Substitutions in a minibinder directed at a Lachnoclostridium protein

The target, annotated as a Rho guanine nucleotide exchange factor from an unclassified Lachnoclostridium and possibly one domain of it, has the sequence: MTKEILLSIAGLHLADGEDGNIEVVTAGDYYNRGGKHYILYDEVTEGMDGHTSNVIKIGENSLEITKKGLMNTRLVVEKGKSHRTVYQTPFGDIELSLTGQELTVTETEERIDIRAEYVLAVNEENLSECTIEMNIRPREAGNLNLQG

The starting design is a 77-residue minibinder: NAIRISPKVRRRVFRKLYRAFLSLVQEYYREIKGDPNITLEEAEERLSDGELAEIEKWINLIIDDNKPLLAGSVDDQ

Folding the sequences together gives this model.
Amino acid sequence: MTKEILLSIAGLHLADGEDGNIEVVTAGDYYNRGGKHYILYDEVTEGMDGHTSNVIKIGENSLEITKKGLMNTRLVVEKGKSHRTVYQTPFGDIELSLTGQELTVTETEERIDIRAEYVLAVNEENLSECTIEMNIRPREAGNLNLQG
Amino acid sequence: NAIRISPKVRRRVFRKLYRAFLSLVQEYYREIKGDPNITLEEAEERLSDGELAEIEKWINLIIDDNKPLLAGSVDDQ
């Protein structure tokens, strides 16, 4: 894997037509540290507030996204475990949990494919069963105008 | 570059979070105000426009804070 990469993030969907493939593709940087994959990418915040710095960390059984921007957040999907985020509101606490069901990481020298299945719950009620697919691949030097 | 949530997914998650907020309001009336039989609908009716706006603000914050992982959300059967 090269340092300069393209990151694709897609939810589960079956789509034909004009917007039939809802996929986010962005440029980023790849690092391997301690046998874990690190992907760094920036997002532009809506409304001209600036941008969010993201670090995706992919381990053997976990997918972690650390976001730094208007808010600082750590999202964790770990197979067989639940991770909670608590929002203390004037109305009481809202607890979101991500319960990892399956995490599949397939890697070659030229790509990393990740499939994560997890359950999102609010105050112990299941909101949604989720599937996300990620792909990391080298960014070709000769095609800079096709990125972004 | 921004990760986006489809409007259908966003509406579904919003509705479920809104119900969670209504449950908190219901619990407040049940435990603090001594109204043990209050329904979610009755609790909702007691919210002011200002409180509803505050709830909406929190829901949008929570959705945006979790955006990458909400992109994979699907409807329950």

The site consists mostly of target strands, with a loop that carries P90, F91 and G92. Binder helices 1 and 3 lie against it, while the binder's N-terminal loop reaches target V24 and its C-terminal loop reaches target S128. All structures and binding effects here are computed from modelled interfaces, not measured. Each round makes its substitutions in the running best, initially the starting design, and is compared with it.

Round 1 tests I55L+I62L, and as a result predicted affinity is lost. Both positions lie in binder helix 3. L55 meets target F91 as isoleucine did, while L62 keeps target Y87 and I94 but no longer reaches L96. Since leucine and isoleucine differ only in branching, shape may matter here, although the two effects cannot be separated. The pair is dropped.

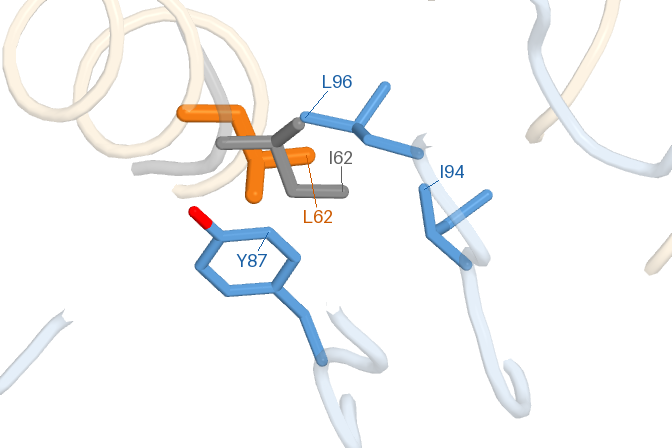
I62L beside target Y87, I94 and L96, with the old side chain gray, the new one orange and target residues blue. These views use one predicted model apiece and draw its polar contacts as dashes; the description keeps to bonds found in a majority of the models.

For I62Q+A71E in round 2, the model expects binding to fall sharply. Binder I62 rested on target Y87, I94 and L96, and A71, also in helix 3, grazed target G11. The variant cannot be placed reliably, so its contacts are unknown. A polar amide on a hydrophobic patch is a plausible cause, as is the added charge. Neither substitution is kept.

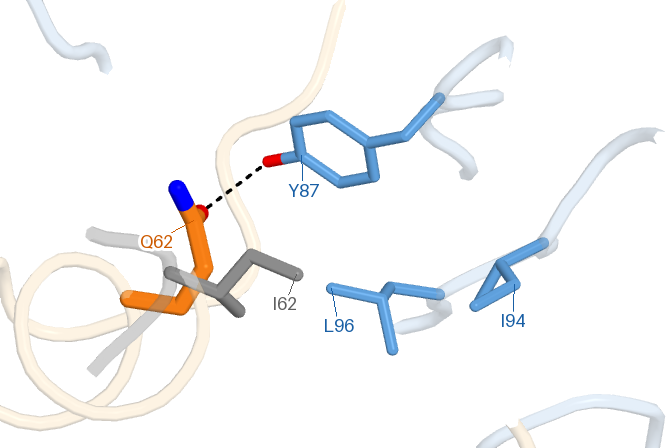
I62Q with target Y87, I94 and L96.

For the A2L+L24F variant of round 3, predicted binding persists about unchanged. Binder A2 only brushed target V24, and L2 finds no lasting partner. In helix 1, F24 retains the leucine's contacts with target F91, G92 and I94 and adds D93. There appears to be room for a ring, but the running best stands.

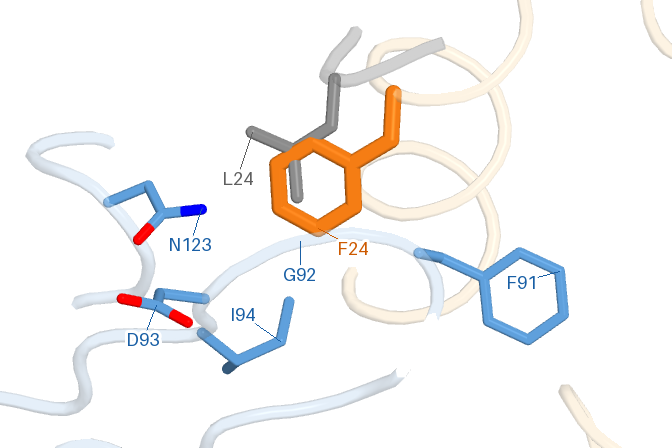
L24F with target F91, G92, D93 and I94.

Should the binder carry F21Q+V74I, as in round 4, its affinity is predicted to fall. In helix 1, Q21 stays against target F91 and I94 but gives up T89, and an amide probably covers this nonpolar surface less well than a ring. I74 leans on target S128 where valine made a backbone hydrogen bond, and the neighboring hydrogen bonds rearrange. The variant is set aside.

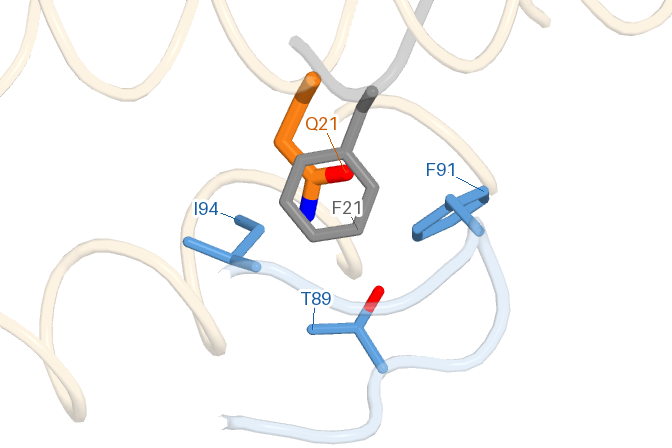
F21Q with target T89, F91 and I94.

In round 5, L17Y+L69T compromises predicted affinity. Y17 in helix 1 extends the leucine's contact with target V122 to I94 and L96. T69 in helix 3 keeps target L98 and Y118, including the backbone hydrogen bond to Y118, but loses I65, L75 and V77. A small polar residue may suit that hydrophobic pocket poorly, or the tyrosine may crowd binder I62, which loses target L96. Both are discarded.

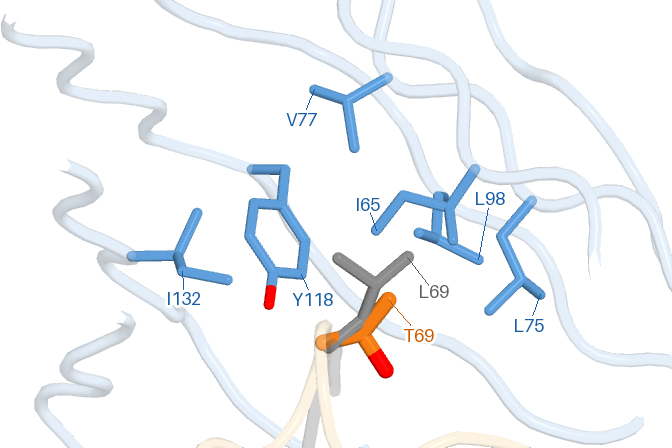
L69T with target I65, L75, V77, L98 and Y118.

Round 6 gives I3E+A20L, which the model rates a weaker binder. I3, in the N-terminal loop, lay against target I9, V24, Y41 and E43, whereas E3 settles on nothing. A carboxylate is presumably ill suited to a largely nonpolar patch bordered by a glutamate. L20 in helix 1 firms up the alanine's faint contact with target V122, but the pair is not retained.

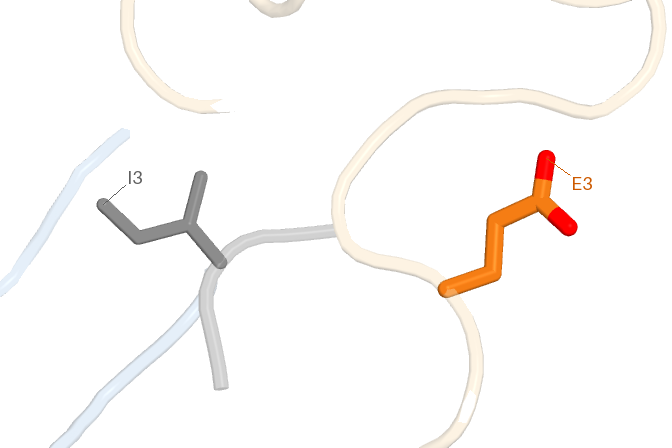
I3E, with the old binder laid onto the new pose and no target residue close enough to be drawn.

Round 7 tests D65M+S73V, and as a result predicted affinity is gained. Binder D65 in helix 3 hydrogen-bonded to target T73 and Y87, while M65 lies against target M71 and T73. In the C-terminal loop, V73 trades the serine's hydrogen bond to target S128 for close contact with L127 and S128. Burying nonpolar groups may be worth more than those bonds, though neither substitution is tested alone. This design becomes the running best.

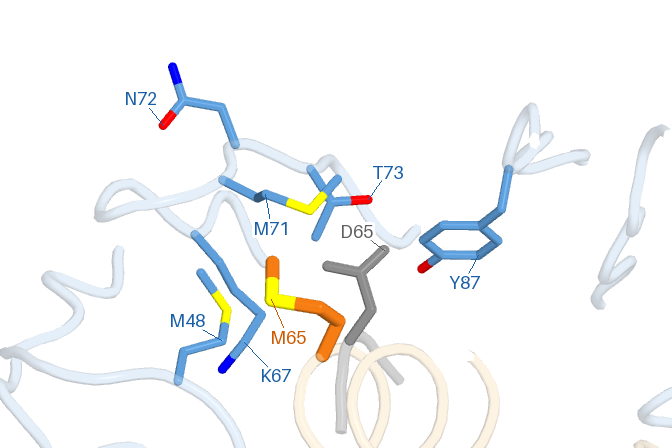
D65M with target M71, N72, T73 and Y87.

For L61V+I62E in round 8, the model expects a steep fall in binding. The shorter V61 loses the leucine's contact with target M71. E62 abandons target Y87 and I94 and only skims L96, and nearby binder E54 and I55 lose target F91. A charge facing the hydrophobic patch is a likely contributor. The pair is dropped.

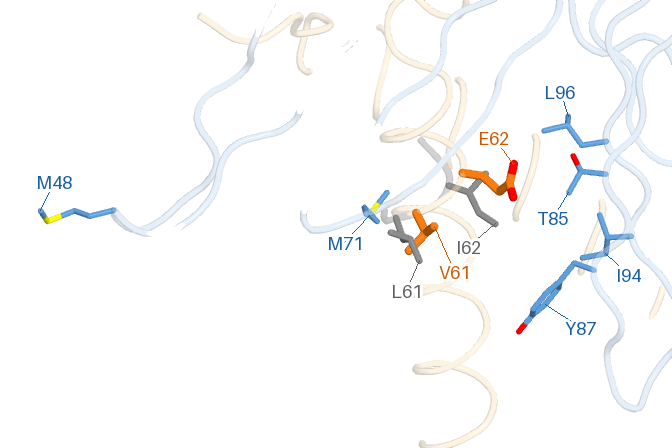
L61V and I62E with target M71, Y87, I94 and L96.

For the S6D+K16P variant of round 9, predicted binding is essentially unchanged. Binder S6 grazed target I22, while D6 makes a backbone hydrogen bond to target E23 but brings like charges together. In helix 1, P16 keeps target L127 and loses the lysine's V122 contact and salt bridge to E125. The bridge may be dispensable, or the effects may cancel. The running best stays.

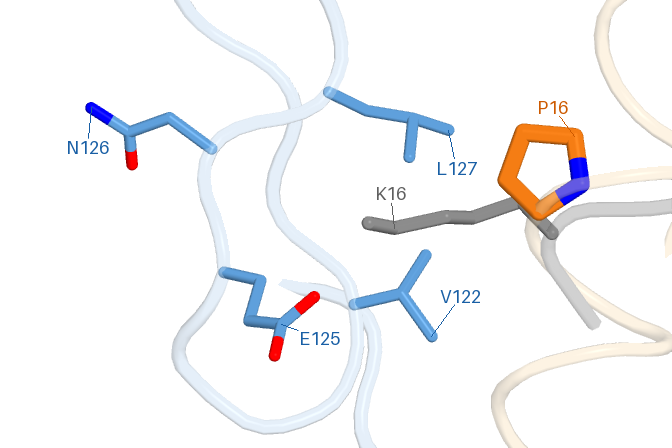
K16P with target V122, E125 and L127.

Should the binder carry L17K+D75Y, as in round 10, its affinity is predicted to drop greatly. K17 loses the leucine's hold on target V122, and Y75 in the C-terminal loop remains peripheral near target H13, as the aspartate was. The whole pose shifts, possibly because lysine is unfavorable against the nonpolar valine. Neither substitution is carried forward.

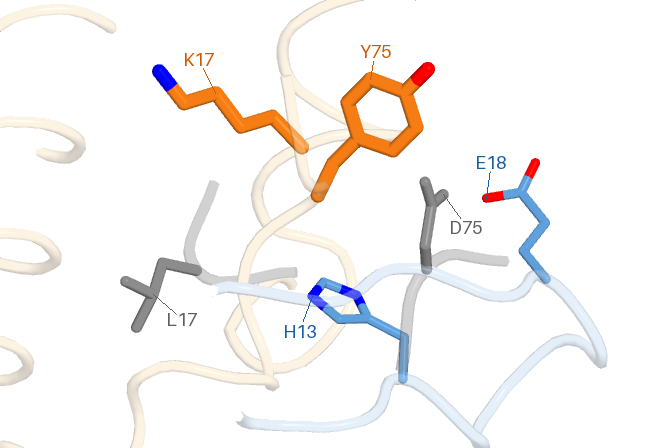
L17K and D75Y with target H13 and E18, the old binder laid onto the new pose.

In round 11, R4Q+E51K leaves predicted affinity about where it was. Binder position 4 only brushes target I22 and V24 with either residue. In helix 3, K51 touches target F91 as the glutamate did, suggesting that the contact uses the aliphatic stem rather than the charge. The running best is unchanged.

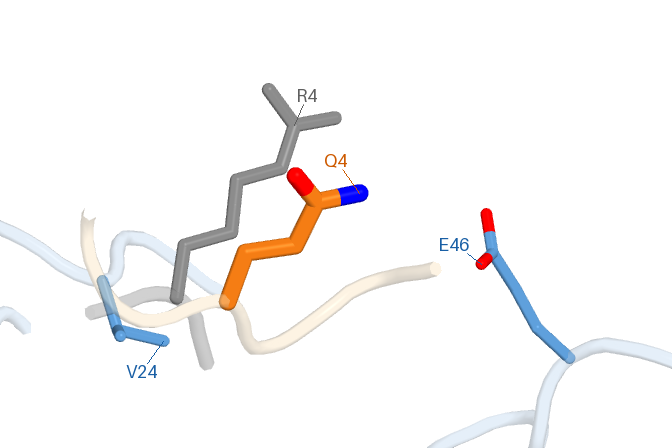
R4Q with target V24 and E46.

Round 12 gives A20N+I55Y, modelled as a much weaker binder. N20 presses on target V122, which alanine hardly reached, and Y55 keeps the isoleucine's contact with target F91. Binder L24, however, loses target F91 and I94. Either larger side chain could be prying helix 1 from this surface. The variant is set aside.

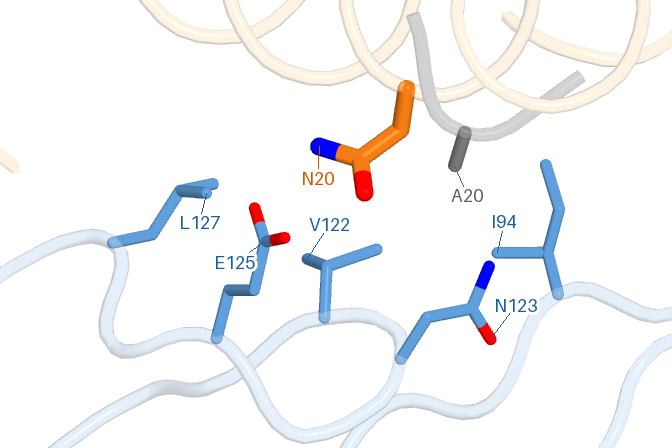
A20N with target I94, V122, N123, E125 and L127.

Round 13 tests I62A+K67Y, and as a result much predicted affinity is lost. A62 retains target Y87 but not I94 or L96, probably leaving a gap. Binder K67 was marginally in contact with target E46, and the tyrosine replacing it reaches target V24. Binder L17 also loses target V122. Both substitutions are discarded.

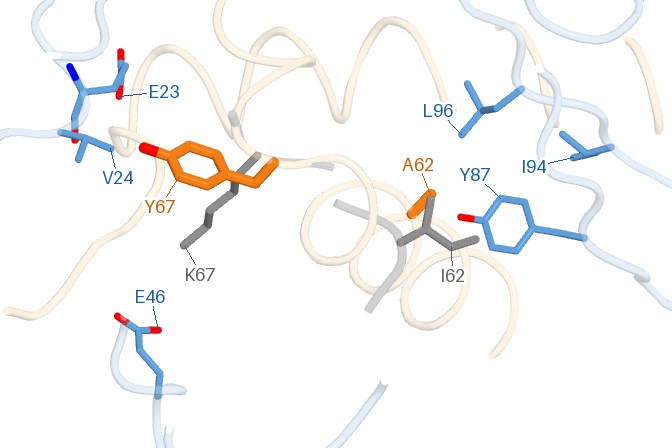
I62A and K67Y with target V24, E46, Y87, I94 and L96.

For R4I+E51Q in round 14, the model expects binding to hold. Binder I4 only skims target V24, and Q51 preserves the contact with target F91. Together with round 11, this suggests that neither position depends on charge. The running best stands.

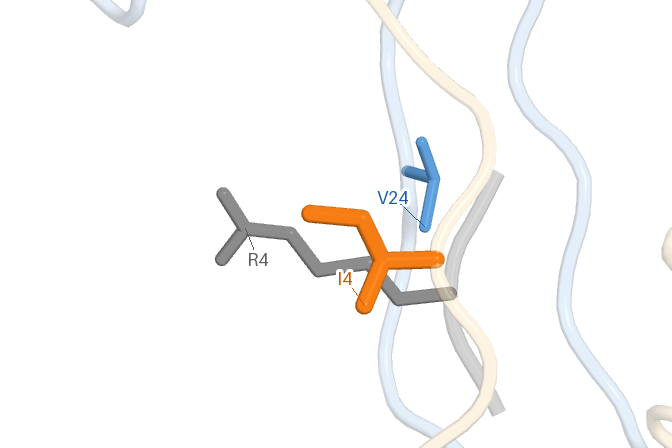
R4I with target V24.

For the I5L+L69I variant of round 15, predicted binding improves. In the N-terminal loop, I5 had no stable partner and L5 just reaches target I22. I69 keeps target L75, L98 and Y118 and the backbone hydrogen bond, but gives up I65 and V77. Unlike threonine, it is wholly nonpolar and may fit the pocket well, but the contacts do not explain the gain. The pair joins the running best.

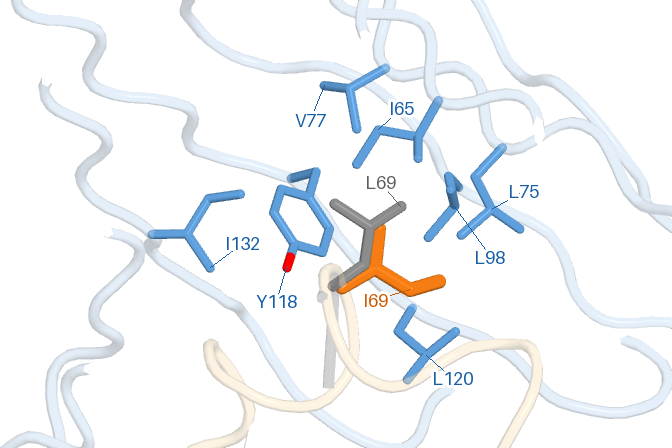
L69I with target I65, L75, V77, L98 and Y118.

Should the binder carry V73A+V74P, as in round 16, its affinity is predicted to fall. A73 loses the valine's close contact with target L127 and S128 and its backbone hydrogen bond to H13. P74 loses the backbone hydrogen bond to target S128, consistent with proline's lack of an amide hydrogen. Either could loosen the C-terminal loop, and the pair is dropped.

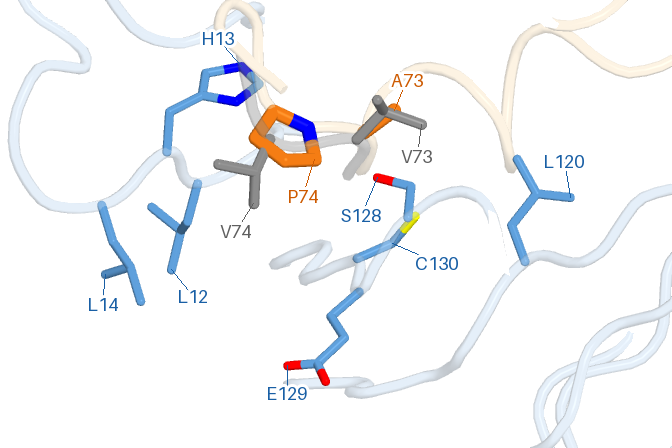
V73A and V74P with target H13, S128, E129 and C130.

In round 17, L24D+I62Y severely compromises predicted affinity. D24 keeps target G92 and hydrogen-bonds to the backbone of D93, but loses F91 and I94. Y62 retains target Y87 and I94 without L96. Charge at the first site and excess bulk at the second are both plausible causes. Neither is kept.

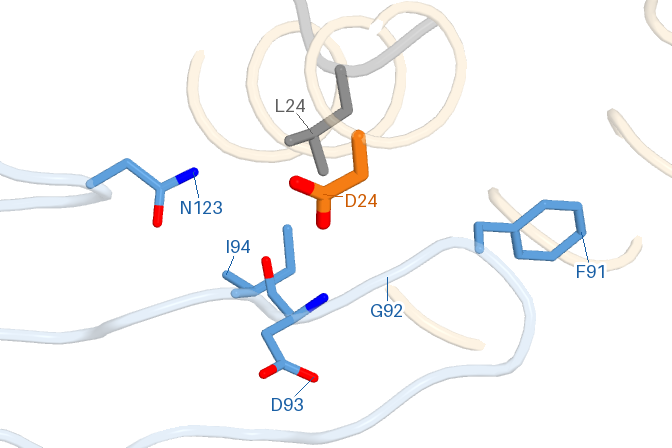
L24D with target F91, G92, D93 and I94.

Round 18 gives N1H+I62E, which the model rates a far weaker binder. Binder N1 hovered near target V24 to T26, whereas H1 contacts the target's terminal Q147 and G148. E62 touches target Y87 but loses I94 and L96. Its recurrence from round 8 with a different partner points to the glutamate as a cause. The running best stays.

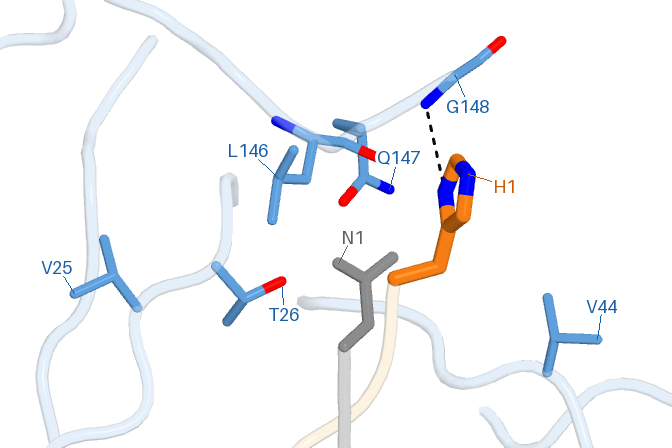
N1H with target V25, T26, Q147 and G148.

The best design overall is that of round 15, I5L+D65M+L69I+S73V relative to the start. It is predicted to bind far better than the starting design, with a confidently modelled interface. Its sequence is: NAIRLSPKVRRRVFRKLYRAFLSLVQEYYREIKGDPNITLEEAEERLSDGELAEIEKWINLIIDMNKPILAGVVDDQ

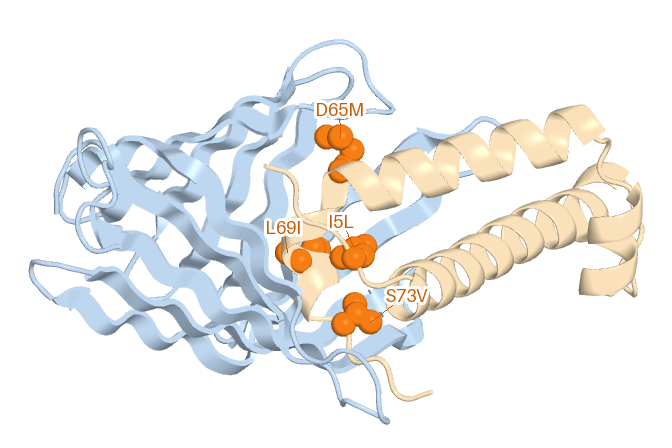
The final complex, with the target pale blue, the binder pale orange and side chains that differ from the start as orange spheres.

The predictions favor nonpolar coverage of this site, with the caveat that every substitution was tested in a pair. The clearest preference is for isoleucine at binder position 62, spanning target Y87, I94 and L96, since every variant with a smaller, larger, polar or differently branched residue there fares worse. Also favored are methionine at 65 against target M71 and T73, isoleucine at 69 against target L75, L98 and Y118, and valine at 73 against target L127 and S128.

Around target F91 and I94, the predictions favor binder F21, I55 and leucine or phenylalanine at 24, alongside L17 on target V122 and I3 on target V24. Backbone hydrogen bonds from binder 69, 72, 73 and 74 to target Y118, T131, H13 and S128 complete the interface. Binder positions 4 and 51 appear tolerant. The models argue against polar or charged side chains at binder 3, 17, 21, 24, 62 and 69, and more tentatively against enlarging A20 or placing proline at 74.